User: A tryptophan set between two cysteines marks the site on this target, a thioredoxin-like fold domain-containing protein from Comamonadaceae.

The target sequence is: MARHAGLAMDGRRRRTLIVSLAAGGFGAASVRAAALPAPGSLASALALALRNGQPLLVLASTDGCAWCKLVRDNYLEPLRREQGLQAVQLDLGSRAGLVDFAGAASTHEELLRRWRVQVAPTLLFFGRDGREVAARLVGMAPDFYGAYLDQRLAAARRSLA

The starting 63-residue minibinder is: QKDYIEVKKMSKKDFKKMYKKMSPEMKKVFKDAVKYKAPLMFRDKDGNLYSFPDSPDWTEDDF

What evidence do we have for comparing binder mutations?

Advisor: All structures and effects on binding come from a prediction model, not from laboratory measurements. Each design is compared with the parent sequence, the best so far.

User: Loop residue P39 only grazes target W67. What does P39F do?

Advisor: It ranks far lower. The phenylalanine meets target C65, while binder M26 loses target V138. Proline's rigidity may help shape this loop.

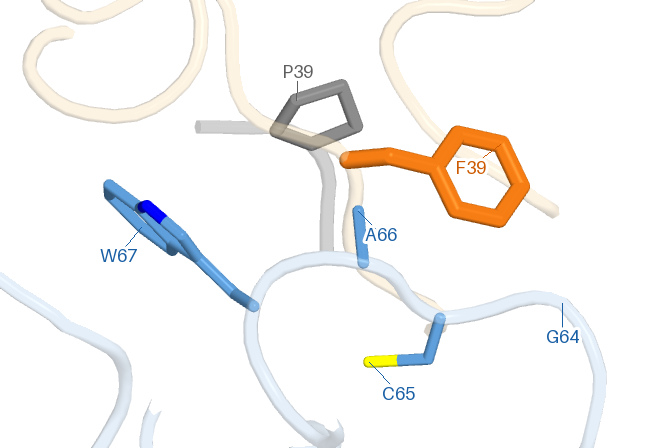
P39F near target C65 and W67, with the old side chain gray, the new one orange and the target blue. Dashes in these pictures mark polar contacts in a single prediction; some don't hold up in repeat predictions, and the text doesn't count them.

User: R43, in the first strand, hydrogen-bonds to the backbone of target L92 and pairs backbones with Q118. What about R43E?

Advisor: The ranking is about the same. The L92 bond goes but the Q118 pairing stays, suggesting that the backbone matters more than the charge.

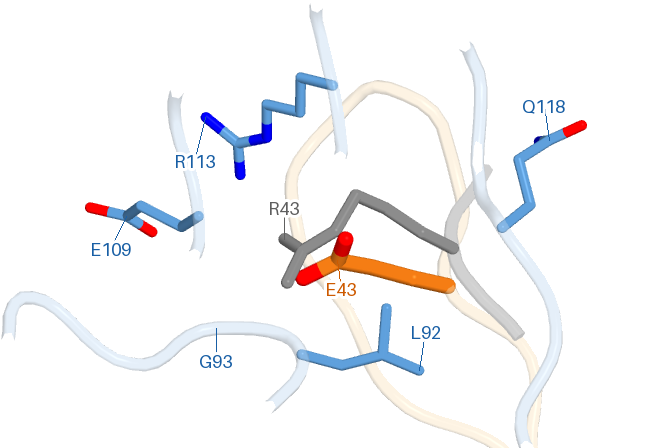
R43E near target L92, R113 and Q118.

User: Y36, in the second helix, rests against target A141 and P142, and loop residue A38 against W67 and M140. And Y36V+A38R?

Advisor: This design ranks far lower. Both new residues touch target W67, but they lose A141 and M140. A smaller side chain and a bulky charged one could each fit this nonpolar patch poorly.

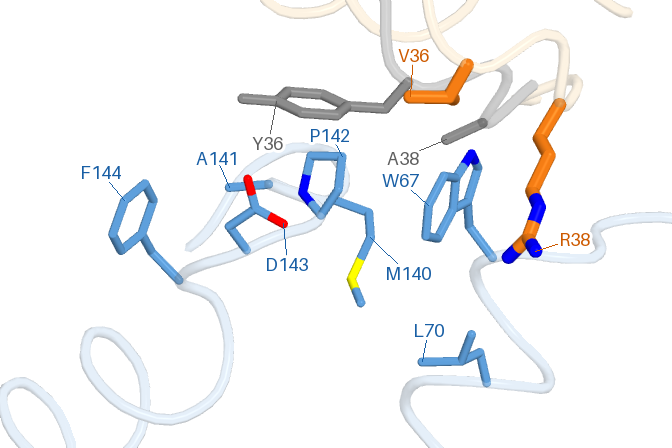
Y36V+A38R near target W67, M140 and P142.

User: Loop residue I5 has no steady contact, and helical F30 leans on target V119. How does I5L+F30R fare?

Advisor: Far lower, with no reliable placement of the binder. Charge against the nonpolar valine is the likelier cause, though neither mutation appears alone.

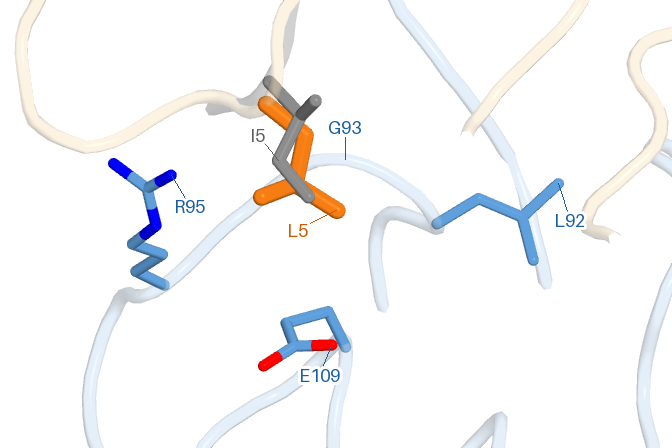
I5L, from I5L+F30R, near target L92 and R95.

User: D3 is in a loop without lasting contacts, and strand residue F42 touches target V119. What about D3N+F42L?

Advisor: The ranking hardly moves. N3 reaches target R95 and L42 meets Q118, so the aromatic ring seems dispensable.

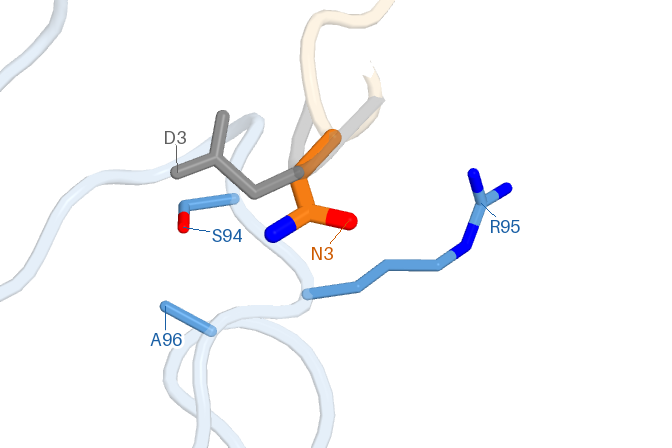
D3N, from D3N+F42L, near target S94 and R95.

User: V29, in the second helix, sits against target V138. What happens with V29P?

Advisor: It ranks higher and becomes the parent sequence. Proline keeps the V138 contact, binder M26 loses it, and binder R43 adds a backbone hydrogen bond to target Q118. Proline may reshape the helix favorably, but the contacts don't clearly explain the gain.

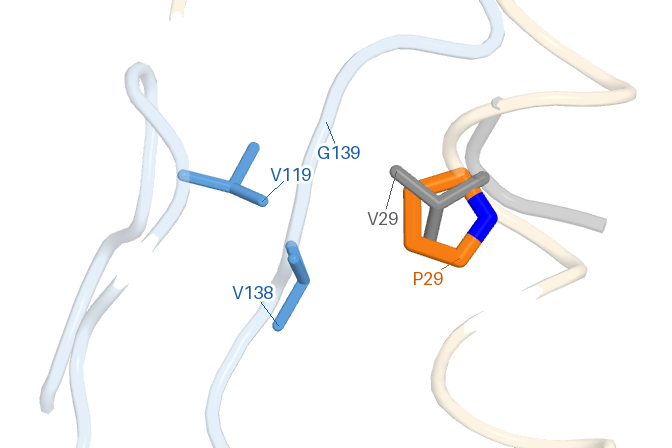
V29P near target V119 and V138.

User: Loop residue Y4 has no steady partner. Strand residue M41 touches target T62 and C65 and pairs backbones with A120. And Y4K+M41Y?

Advisor: The pair ranks higher, and both mutations carry forward. Y41 keeps those contacts and adds target G64, hydrogen-bonding to its backbone. K4 forms salt bridges with target D63 and D91, while binder D3 and I5 gain backbone bonds to target R95 and G93. Tyrosine plausibly suits this loop by offering both a ring and a hydroxyl, but either mutation could be responsible.

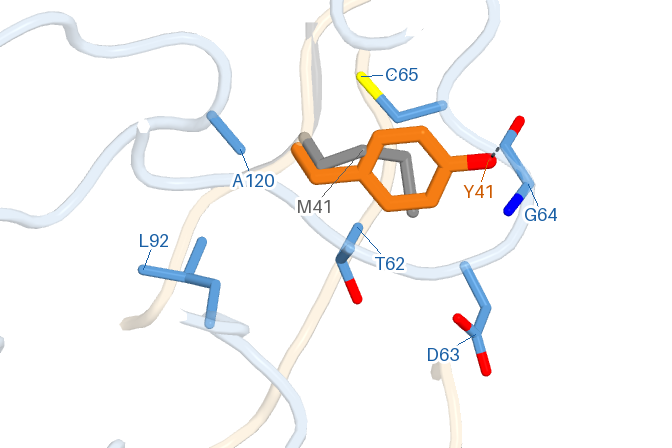
M41Y, from Y4K+M41Y, near target T62, G64 and C65.

User: Helical D32 just brushes target M140 and A141. What does D32Q do?

Advisor: It ranks lower. Q32 brushes only M140, while binder Y36 gains target W67 and a hydrogen bond to D143. These contacts leave the drop unexplained.

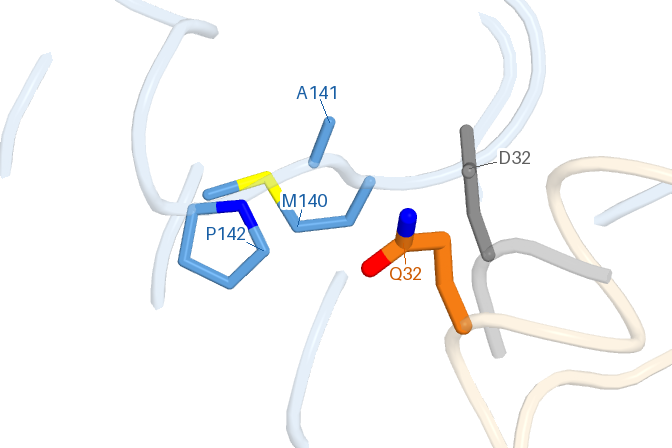
D32Q near target M140 and A141.

User: Helical M26 now skims target Q118 and V119, and L49, in the second strand, touches L92. What about M26Q+L49I?

Advisor: This ranks higher, giving a new parent sequence. Q26 skims only Q118, and I49 stays on L92. Binder R43 gains contact with target R113 and a hydrogen bond to the V117 backbone. Isoleucine's preference for strands may help, though the mutations aren't separated. K4's salt bridges and D3's bond to target R95 disappear, so they seem inessential.

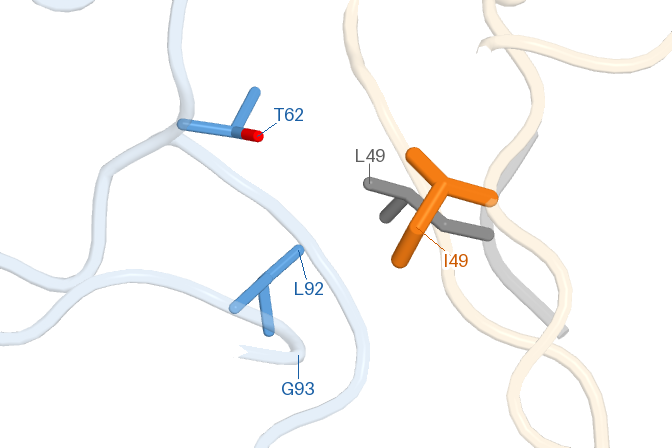
L49I, from M26Q+L49I, near target T62 and L92.

User: D3 now hydrogen-bonds to target S94, and K4 grazes D63. And D3E+K4H?

Advisor: It ranks level with the parent sequence. E3 touches S94 without the hydrogen bond, and H4 has no steady partner. This end of the binder appears tolerant.

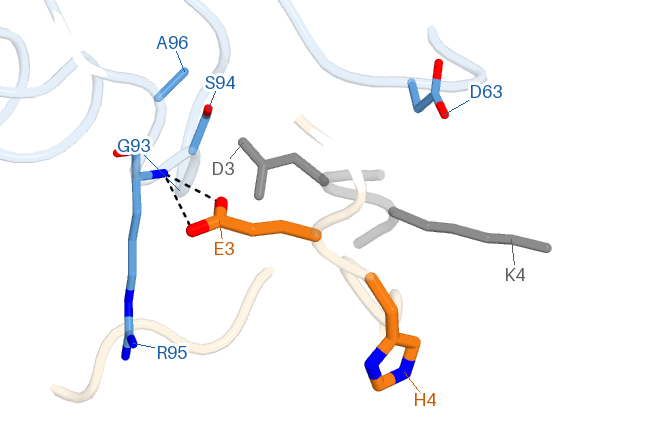
D3E+K4H near target D63 and S94.

User: D32 lies at the edge of target M140 and A141, and strand residue L40 presses on V119. What about D32N+L40E?

Advisor: It ranks far lower, and the model finds no dependable binding arrangement. Burying glutamate against valine is probably costly, but D32N may contribute, since D32Q also ranks lower.

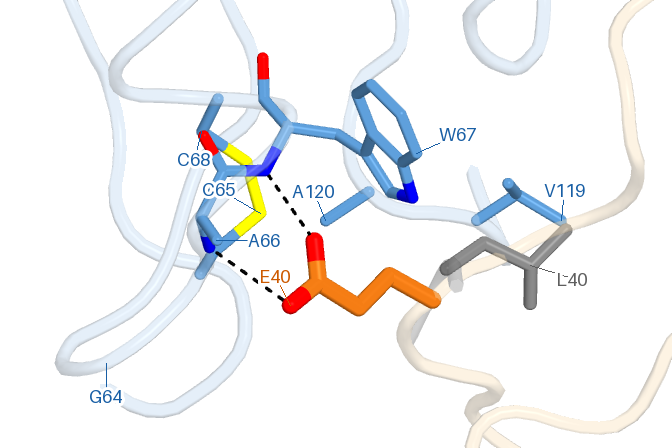
L40E, from D32N+L40E, near target C65 and V119.

User: D3 bonds to target S94, and loop residue D46 is in faint contact with R113. How does D3E+D46E compare?

Advisor: There is little change in rank. E3 only brushes target D63 and S94 through A96, and E46 stays marginal. Both keep their charge at the periphery, where extra length probably matters little.

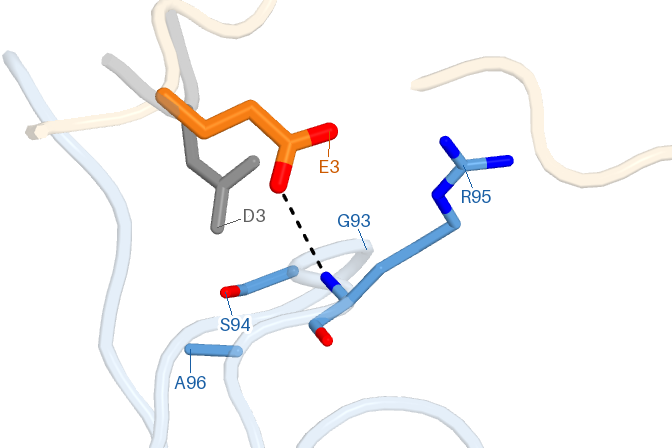
D3E, from D3E+D46E, near target S94 and R95.

User: D32 skims target M140 and A141, while Y36 now covers A141, P142 and F144. And D32F+Y36K?

Advisor: That ranks far lower. F32 meets A141 and K36 forms a salt bridge with target D143, but position 36 loses its nonpolar contacts and binder A38 loses M140. The new contacts apparently cannot make up for this, though either mutation may be at fault.

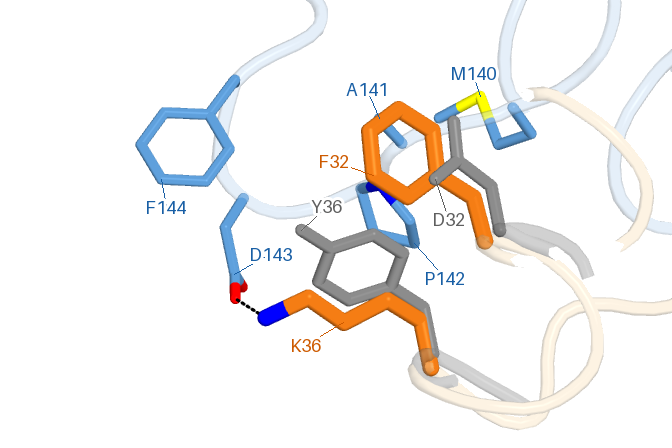
D32F+Y36K near target A141, P142 and D143.

User: What about D3E+Y36E, changing the partner of target S94 and the ring on A141, P142 and F144?

Advisor: The design ranks lower. E3 merely grazes target D63. E36 keeps only P142 and puts its negative charge near target D143. Since two other designs tolerate D3E, Y36E is the likelier cause.

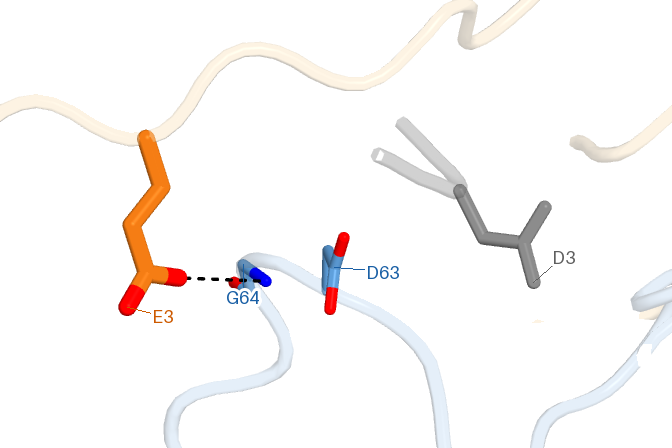
D3E, from D3E+Y36E, near target D63 and G64, with the old binder laid onto the new pose.

User: F30 rests on target V119. What does F30M do?

Advisor: The ranking holds steady. Methionine touches V119 only lightly, and binder Q26 gains a hydrogen bond to target Q118. Nonpolar character may be enough here, which fits the drop with I5L+F30R.

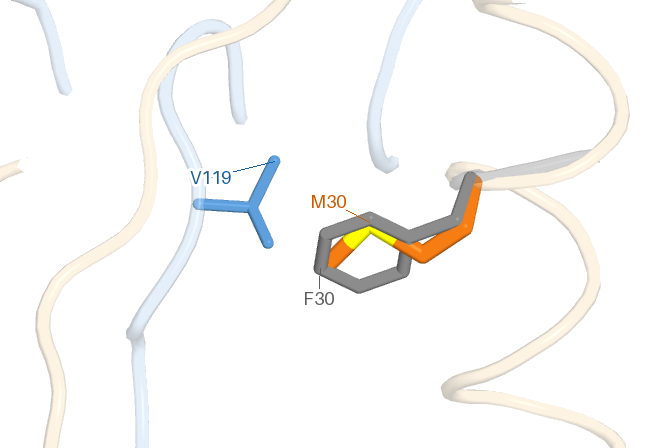
F30M near target V119.

User: I5 now touches target T62, and Q26 skims Q118. And I5M+Q26E?

Advisor: It ranks about equally. M5 brushes target T62, D63 and L92, and E26 has no steady contact. Neither position seems to contribute much.

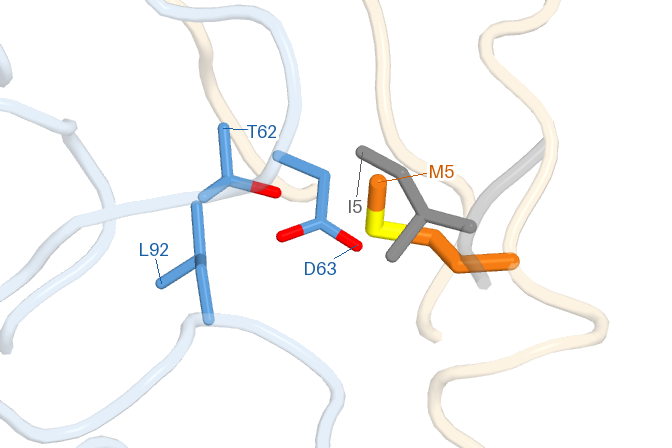
I5M, from I5M+Q26E, near target T62 and L92.

User: Y36 covers target A141, P142 and F144. R43 lies against the like-charged target R113 and bonds to the backbones of V117 and Q118. What about Y36D+R43E?

Advisor: It ranks far lower, with no convincing complex. R43E alone is neutral in the starting sequence, so suspicion falls on aspartate replacing the ring near target D143. However, R43 has different contacts by now and could matter too.

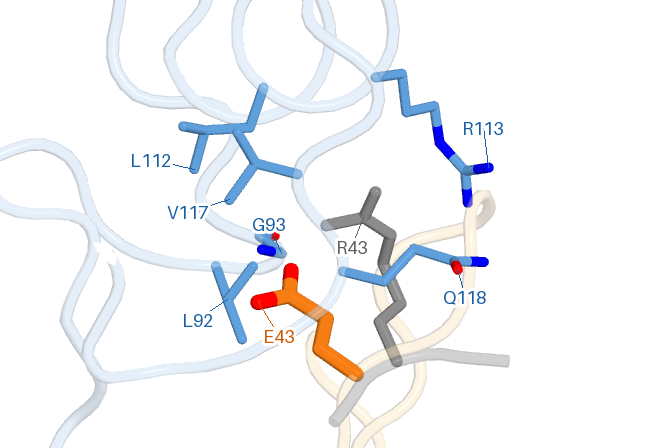
R43E, from Y36D+R43E, near target R113 and Q118, with the variant laid onto the earlier design's pose.

User: G47, in the second strand, just reaches target R113. And G47L?

Advisor: The rank is essentially unchanged. L47 meets target R95 and E109, and binder R43 gains hydrogen bonds to the backbones of target L92 and E109. Leucine may gain little against such charged neighbors.

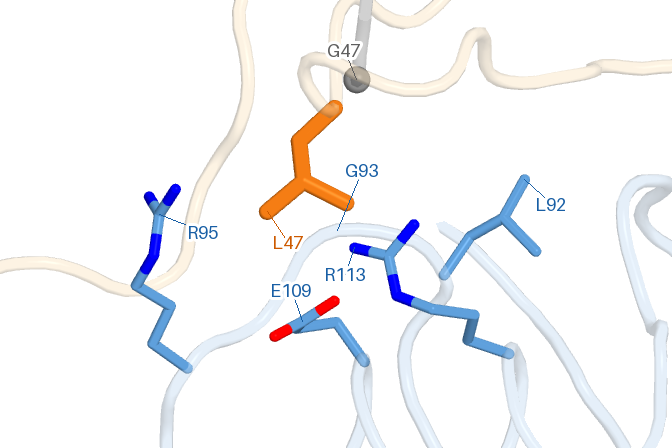
G47L near target R95, E109 and R113.

User: Which design is best overall?

Advisor: The one with Y4K+M26Q+V29P+M41Y+L49I, which ranks far higher than the start and has a confidently predicted interface.

Its sequence is: QKDKIEVKKMSKKDFKKMYKKMSPEQKKPFKDAVKYKAPLYFRDKDGNIYSFPDSPDWTEDDF

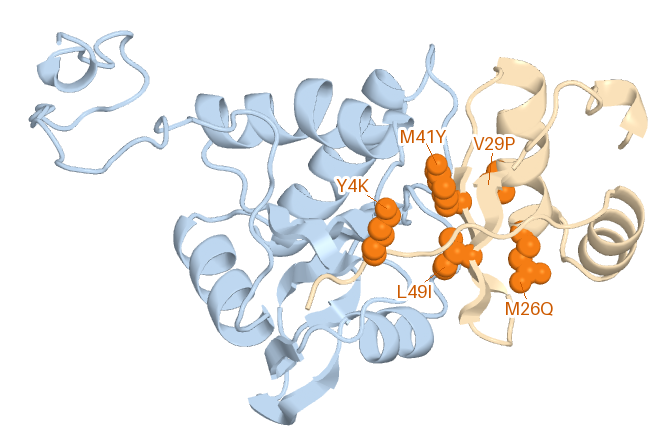
The final complex, with the target pale blue, the binder pale orange and the mutated side chains as orange spheres.

User: What does this target want from a binder?

Advisor: The predictions favor a strand whose backbone pairs with target A120 and Q118 through binder positions 41 and 43, surrounded by nonpolar contacts. On the binder, that means hydrophobic side chains at 30 and 40 for target V119, proline at 29 for V138, and isoleucine at 49 for L92. Tyrosine at 41 suits target T62, G64 and C65, while tyrosine at 36 covers A141, P142 and F144. Small A38 fits against target W67 and M140.

The predictions also favor keeping binder P39 and D32, and avoiding charge at 30, 36, 38 and 40, although the evidence on charge comes entirely from paired mutations. Binder positions 3 to 5, 46 and 47 look more forgiving, and extra contacts alone are no guarantee of a higher rank.